# Design review: a minibinder against a DUF4352 protein

The target was a DUF4352 domain-containing protein from Eubacteriales, and the starting design was a 64-residue minibinder.

Target sequence: MERGERRRRLRALAALFFALLLAGCSRTKNVQAQAGEAVSTALFDFTVADPRTLDAYAGVEIPDGQKLVAMQLTVTNTSDQTYTMFSEDFQIQWGGGAEDFGPCLAAVDDTMLPYGYELAPGASRSGAMLALVPADCTALTVAYQEQNAAGRRVAAYFVEVPL

Starting design: MELRSKGLYVRAFEGWNDRWKIRIVGFDEDGKVTFVLILDFSDEEEFEKYAEIIFSYFEELLKQ

The binder lay with its four-stranded sheet against the target. Its Tyr9, Arg23, Val25 and Phe27 gathered around the target's Phe86. On its second strand, Glu14 hydrogen-bonded to the target's Gln145, Gln147, Gly151 and Arg153, while Trp16 packed against Gln91, Tyr144, Phe158 and their neighbours. From its helix, Glu44 and Glu48 formed salt bridges with the target's Arg152.

All structures and binding changes here were computed, and none was measured. Each step mutated the reference, meaning the best design up to that point. Throughout, residues numbered up to 64 are the binder's, and higher numbers are the target's.

## 1. Phenylalanine 13 to tyrosine, arginine 23 to glutamate

In a word, the prediction for this pair was neutral. Tyr13 kept the ring's packing on Gln147 and Gly151. Glu23 gave up Phe86 and the salt bridges to Glu88 and Asp89, only grazing Tyr115. The binder's Arg11 took up contact with Phe86 and Asp89, which may have compensated.

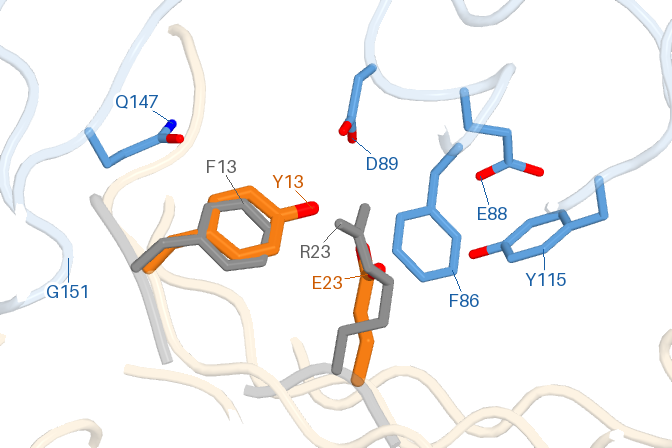
Phenylalanine 13 to tyrosine and arginine 23 to glutamate near Phe86, Glu88, Asp89 and Gln147, with old side chains gray, new ones orange and target residues blue. In every panel, a dashed line is a polar contact in that particular model; the text counts only contacts that most of the models share.

## 2. Phenylalanine 47 to leucine

Carrying leucine at this helix position, the binder was predicted to bind like the reference. Neither side chain held a steady target contact. Tyr9 lost Thr84 and Arg11 lost its hydrogen bond to Gln147, at no apparent cost.

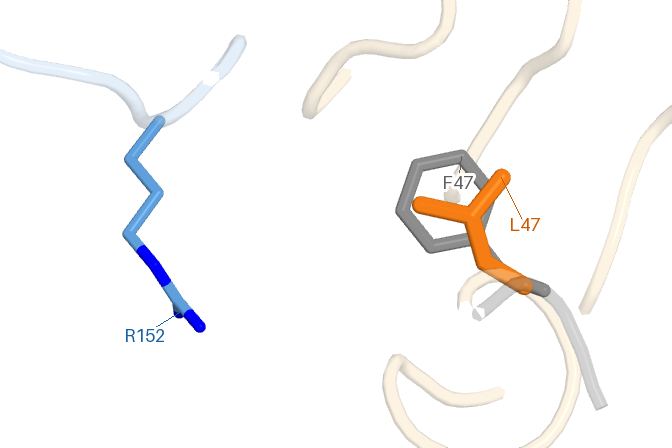
Phenylalanine 47 to leucine, with the target's Arg152.

## 3. Lysine 32 to glutamate, leucine 61 to lysine

As a variant of the reference, this double mutant was an equally effective binder in the model. Loop position 32 and helix position 61 had no lasting target contact before or after, which probably explains why their charges mattered little.

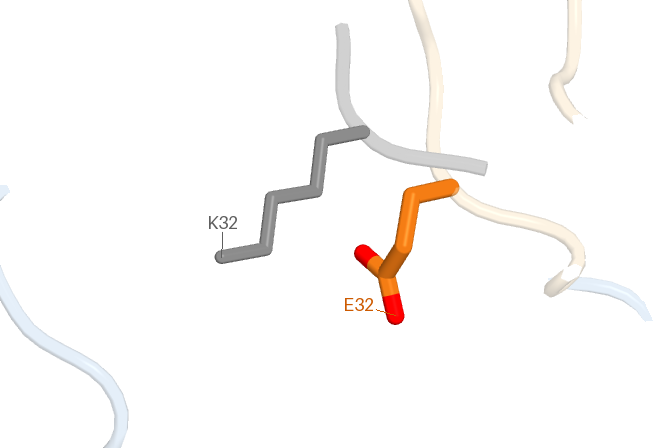
Lysine 32 to glutamate, with no target residue near enough to draw.

## 4. Methionine 1 to tryptophan, tyrosine 9 to valine

The computed verdict on these mutations was unchanged binding. Trp1 kept the backbone hydrogen bond to Ala149 and added packing and a hydrogen bond with Ala150. The shorter Val9 held Phe86 but lost Thr84, so gains and losses may have cancelled.

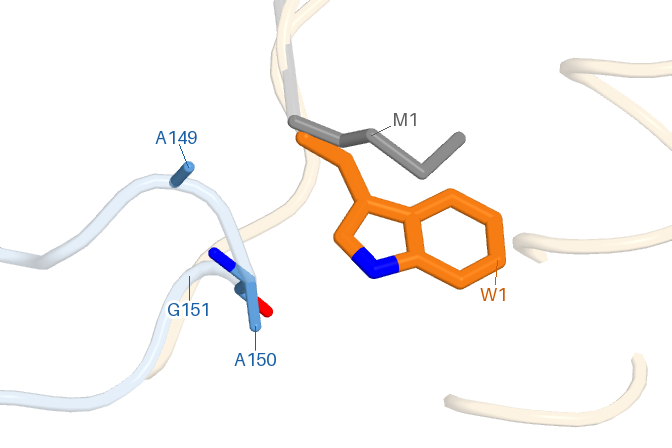
Methionine 1 to tryptophan beside Ala149, Ala150 and Gly151.

## 5. Tyrosine 9 to isoleucine, arginine 11 to phenylalanine

With both mutations on the second strand, predicted binding was greatly diminished. Tyr9 had packed on Thr84 and Phe86, and Arg11 had hydrogen-bonded to Gln147, but the variant could not be placed reliably. Since valine had been tolerated at 9, a hydrophobic ring at 11, near the acidic Asp89, was the likelier cause, though it was not tested alone.

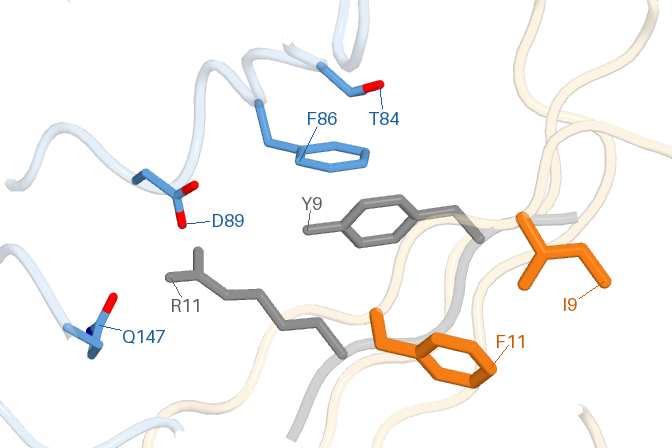
Tyrosine 9 to isoleucine and arginine 11 to phenylalanine, laid onto the earlier pose beside Thr84, Phe86, Asp89 and Gln147.

## 6. Methionine 1 to tyrosine, glutamate 14 to glutamine

Assessed by prediction, this variant underperformed the reference. Tyr1 kept the backbone bond to Ala149. Gln14 preserved the glutamate's hydrogen bonds and packing but, being uncharged, lost the salt bridge to Arg153. That was a plausible cause, although the tyrosine could not be excluded.

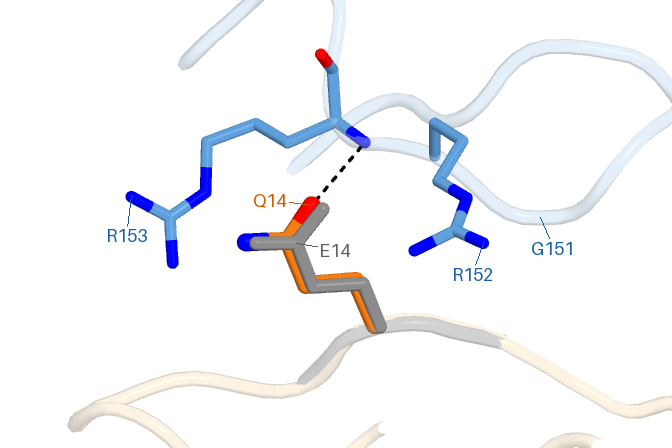
Glutamate 14 to glutamine beside Gly151, Arg152 and Arg153.

## 7. Asparagine 17 to phenylalanine, glutamate 45 to lysine

The one-word summary of this prediction was neutral. In its loop, Phe17 packed on the target's Phe101 as the asparagine had, finding no new partner. Helix position 45 had no steady target contact with either charge.

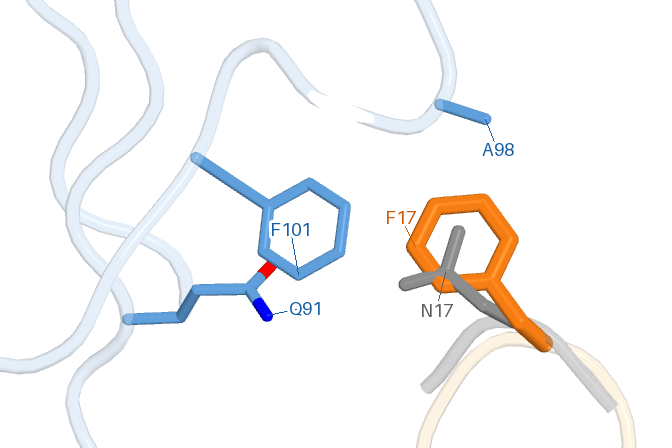
Asparagine 17 to phenylalanine near Gln91, Ala98 and Phe101.

## 8. Glutamate 14 to aspartate, phenylalanine 27 to tyrosine

With these mutations, the binder was expected to bind about as well as the reference. The pose shifted, and the shorter Asp14 lost the backbone bonds to Gln147 and Gly151 and moved its salt bridge from Arg153 to Arg152. Tyr27 stayed on Phe86, while Tyr9 and Arg11 engaged Asp89. Together with step 6, this suggested that negative charge at 14 was useful.

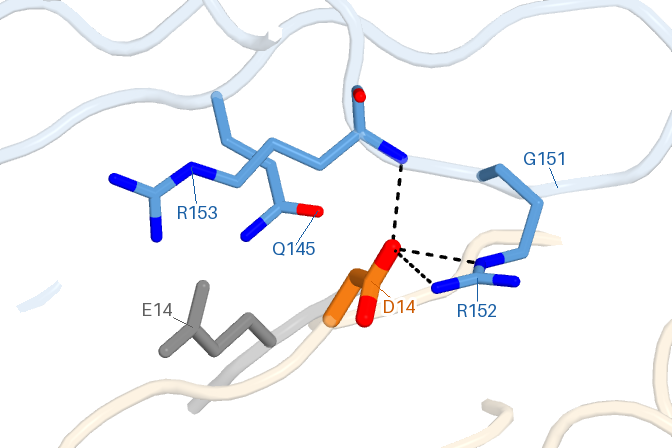
Glutamate 14 to aspartate near Gln145, Gly151, Arg152 and Arg153, with the old binder laid onto the new pose.

## 9. Arginine 11 to histidine

This variant was modelled as an equally effective binder. His11 traded the hydrogen bond to Gln147 for packing on Phe86, which the binder's Phe27 no longer touched. Arginine thus appeared replaceable here, at least by a polar ring.

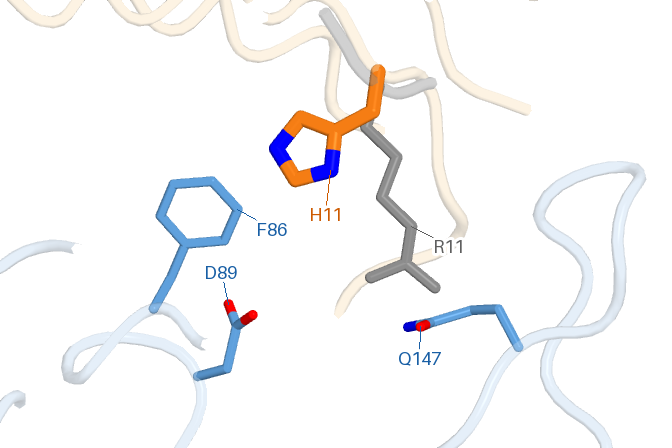
Arginine 11 to histidine among Phe86, Asp89 and Gln147.

## 10. Tyrosine 9 to methionine, valine 36 to phenylalanine

The verdict on this pair was no change in predicted binding. Met9 retained Phe86 without reaching Thr84. On the fourth strand, Phe36 packed on Tyr115 as valine had, so the extra bulk brought no new partner.

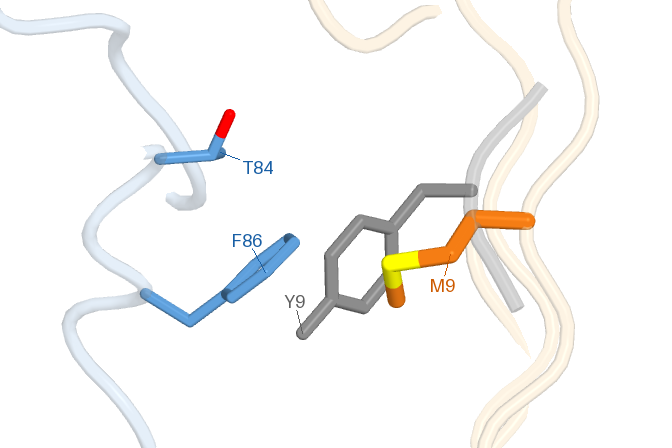
Tyrosine 9 to methionine beside Thr84 and Phe86.

## 11. Asparagine 17 to tryptophan, valine 33 to lysine

In this double loop mutant, computed binding was diminished. Trp17 still packed on Phe101 and Lys33 on Tyr115, so the contacts did not explain the loss or show which mutation caused it.

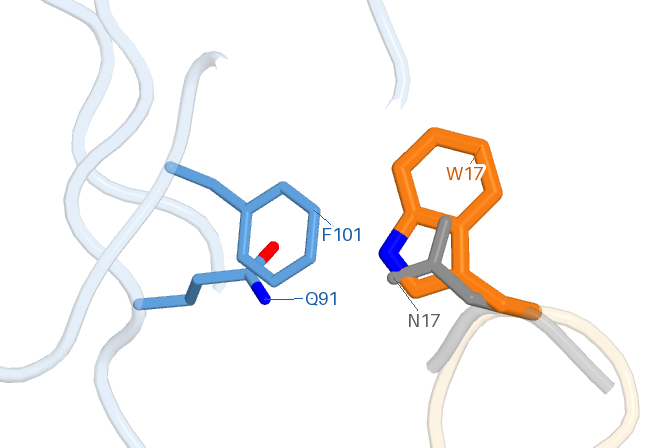
Asparagine 17 to tryptophan near Gln91 and Phe101.

## 12. Valine 36 to lysine, phenylalanine 47 to tryptophan

On assessment, the variant was predicted to outperform the reference, and it replaced the starting design in that role. Lys36 kept the packing on Tyr115 and put a positive charge near Glu88. Trp47 reached Arg152, which phenylalanine had not steadily touched, and an indole is a good partner for arginine. Either change could have supplied the gain.

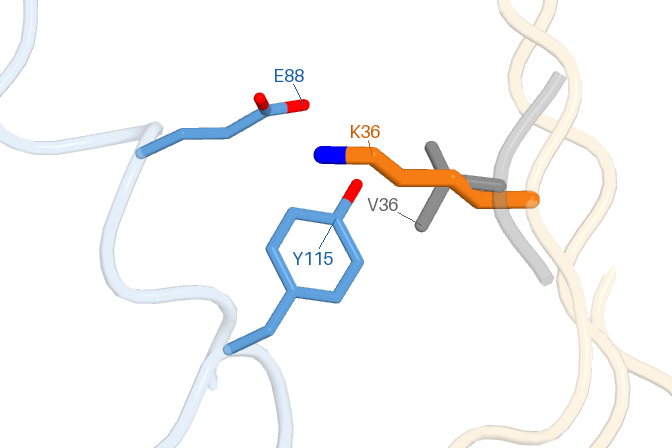
Valine 36 to lysine beside Glu88 and Tyr115.

## 13. Asparagine 17 to phenylalanine

Tried alone on the new reference, this mutation was, in a word, neutral by prediction. Phe17 again packed on Phe101, and the binder's Arg4 lost a hydrogen bond to Thr84. Pairing aromatic rings here offered no evident advantage.

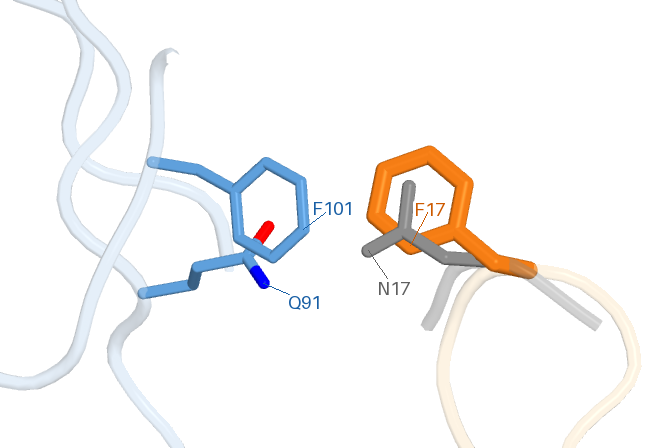
Asparagine 17 to phenylalanine beside Gln91 and Phe101.

## 14. Methionine 1 to alanine, arginine 23 to lysine

Carrying both mutations, the binder was predicted to bind worse than the reference. Ala1 kept the backbone bond to Ala149 but lost the packing that Met1 now made on Ala150. Lys23 retained Phe86, Glu88 and Asp89, while Gly15 lost its backbone bond to Gln145. As even glutamate had been tolerated at 23, the alanine was the more likely, but unproven, cause.

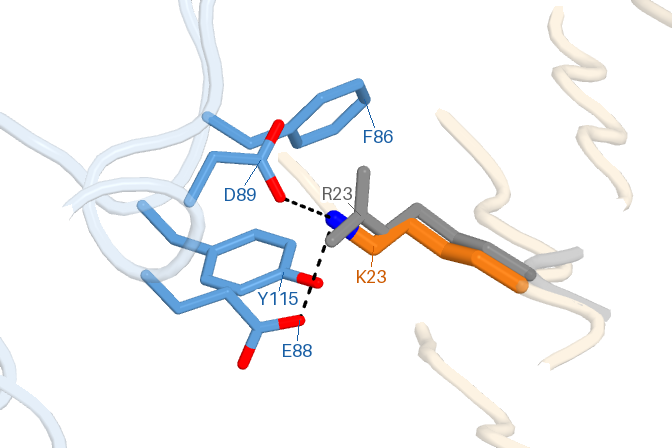
Arginine 23 to lysine among Phe86, Glu88, Asp89 and Tyr115.

## 15. Tyrosine 9 to asparagine

This variant was a stronger binder in the model and became the reference. Asn9 kept Phe86 and released Thr84, and the binder's Phe27 gained Gly116. A small polar residue may have let the sheet settle more favourably. Size alone seemed insufficient, since valine, paired with another mutation, had brought no gain.

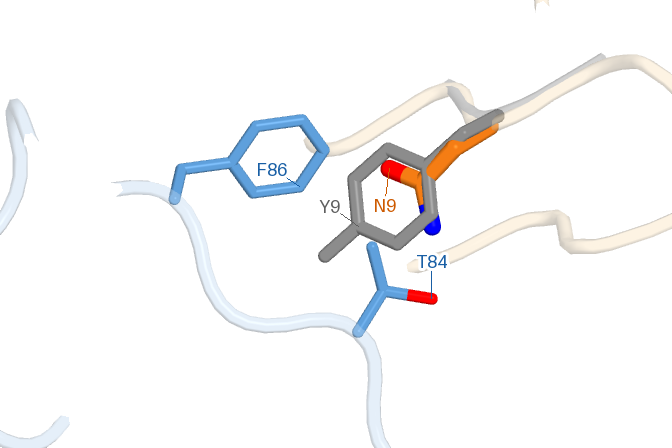
Tyrosine 9 to asparagine near Thr84 and Phe86, with the old binder laid onto the new pose.

## 16. Phenylalanine 13 to serine, tryptophan 47 to isoleucine

The predicted verdict on these mutations was sharply reduced binding. Ser13 touched Gly151 in place of Gln147, and Ile47 lost what had become only a glancing contact with Ala150 and Arg152. The pose shifted, breaking the Arg11 salt bridge to Asp89 and the Glu14 backbone bond to Gln145. Leucine had been tolerated at 47, so losing the ring at 13 may have mattered more, but the two were not separated.

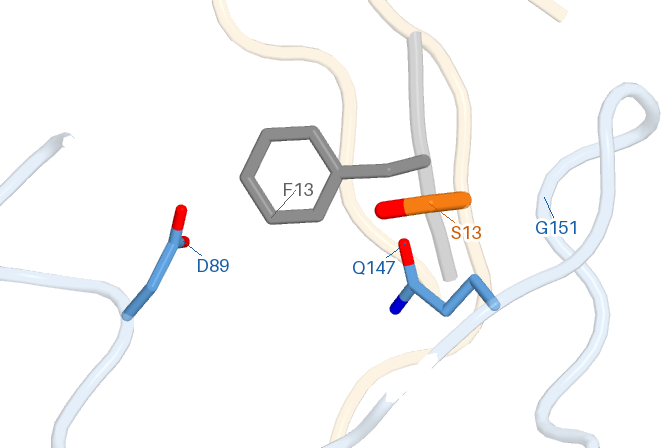
Phenylalanine 13 to serine near Asp89, Gln147 and Gly151.

## 17. Arginine 4 to glutamine, asparagine 17 to phenylalanine

In this mutant, modelled binding was preserved. On the first strand, Gln4 exchanged packing on Thr82 and a salt bridge with Glu118 for a hydrogen bond to Thr84. Phe17 stayed on Phe101, and Lys36 gained a salt bridge with Glu88, perhaps offsetting the lost one.

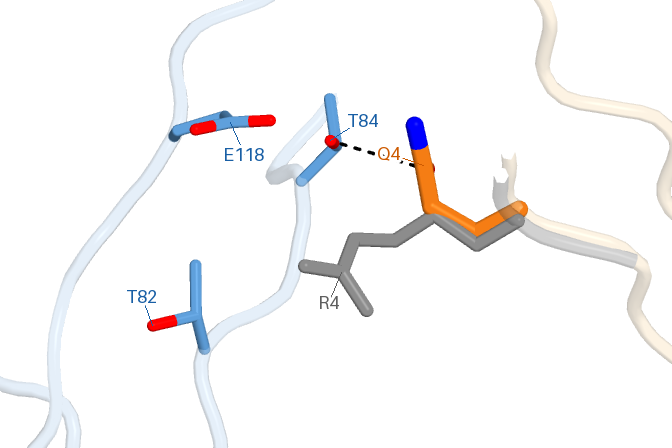
Arginine 4 to glutamine beside Thr82, Thr84 and Glu118.

## 18. Glycine 26 to tryptophan, phenylalanine 58 to tyrosine

Assessed computationally, the binder outperformed the reference and took its place. Neither third-strand position 26 nor helix position 58 made steady target contact before or after, but the neighbouring Phe27 gained Thr84. Glycine is a poor strand former, so replacing it may have firmed up the sheet, though the tyrosine could also have contributed.

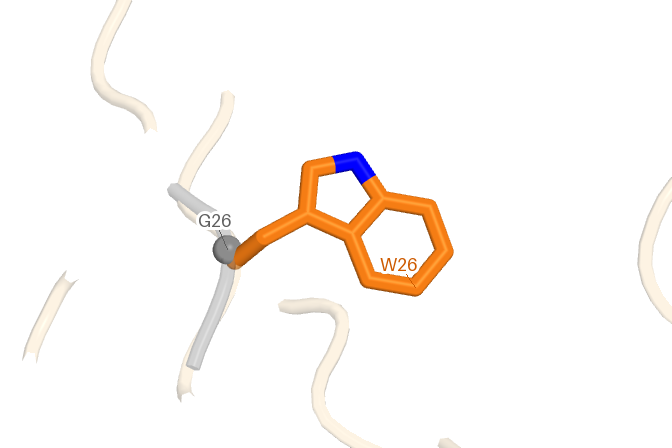
Glycine 26 to tryptophan, with no target residue within drawing range.

## 19. Asparagine 9 to tyrosine, lysine 36 to proline

Summed up briefly, predicted binding was far worse. Tyr9 regained Thr84 and Pro36 still touched Tyr115, but Arg11 left Thr84, Phe86 and Asp89 for Gln147. Restoring tyrosine undid the favourable change of step 15. Proline, which lacks a backbone amide hydrogen and suits strands poorly, probably added to the loss.

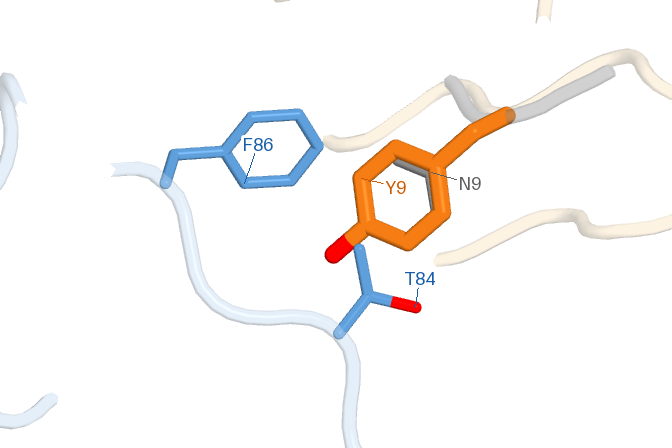
Asparagine 9 to tyrosine near Thr84 and Phe86, with the old binder laid onto the new pose.

## The final design and what the target wants

The best design came from step 18. It carried Asn9, Trp26, Lys36, Trp47 and Tyr58, had a confidently modelled interface, and was predicted to bind far better than the start.

Final design: MELRSKGLNVRAFEGWNDRWKIRIVWFDEDGKVTFKLILDFSDEEEWEKYAEIIFSYYEELLKQ

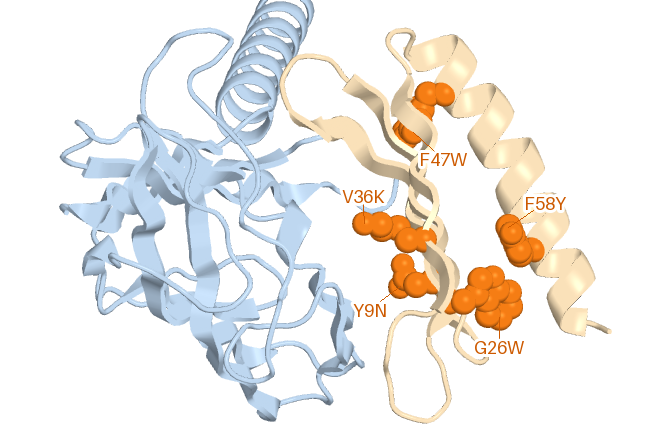
The final complex, with the target pale blue, the binder pale orange and the side chains that differ from the start as orange spheres.

The predictions favoured a sheet whose second strand carried much of the interface. This meant an aromatic ring at 13 against Gln147, and an acid at 14 beside Arg152 and Arg153, with backbone hydrogen bonds to the target. Trp16 in its patch by Tyr144 and Phe158, and Glu44 and Glu48 at Arg152, persisted but were never varied.

Around the target's Phe86, they favoured asparagine at 9, the only gain isolated by a single mutation, alongside a polar residue at 11 and hydrophobic packing from Val25 and Phe27. Arg11 and Arg23 complemented the acidic Glu88 and Asp89 region, although each proved replaceable. Lys36 with Trp47, and Trp26 with Tyr58, were favoured as pairs, the latter showing that positions outside the interface could matter.

Every predicted loss came from a double mutant, so the warnings remained inferences. The changes to avoid were phenylalanine at 11, serine at 13, loss of charge at 14 and proline at 36, and less certainly alanine at 1 and the pairing of Trp17 with Lys33.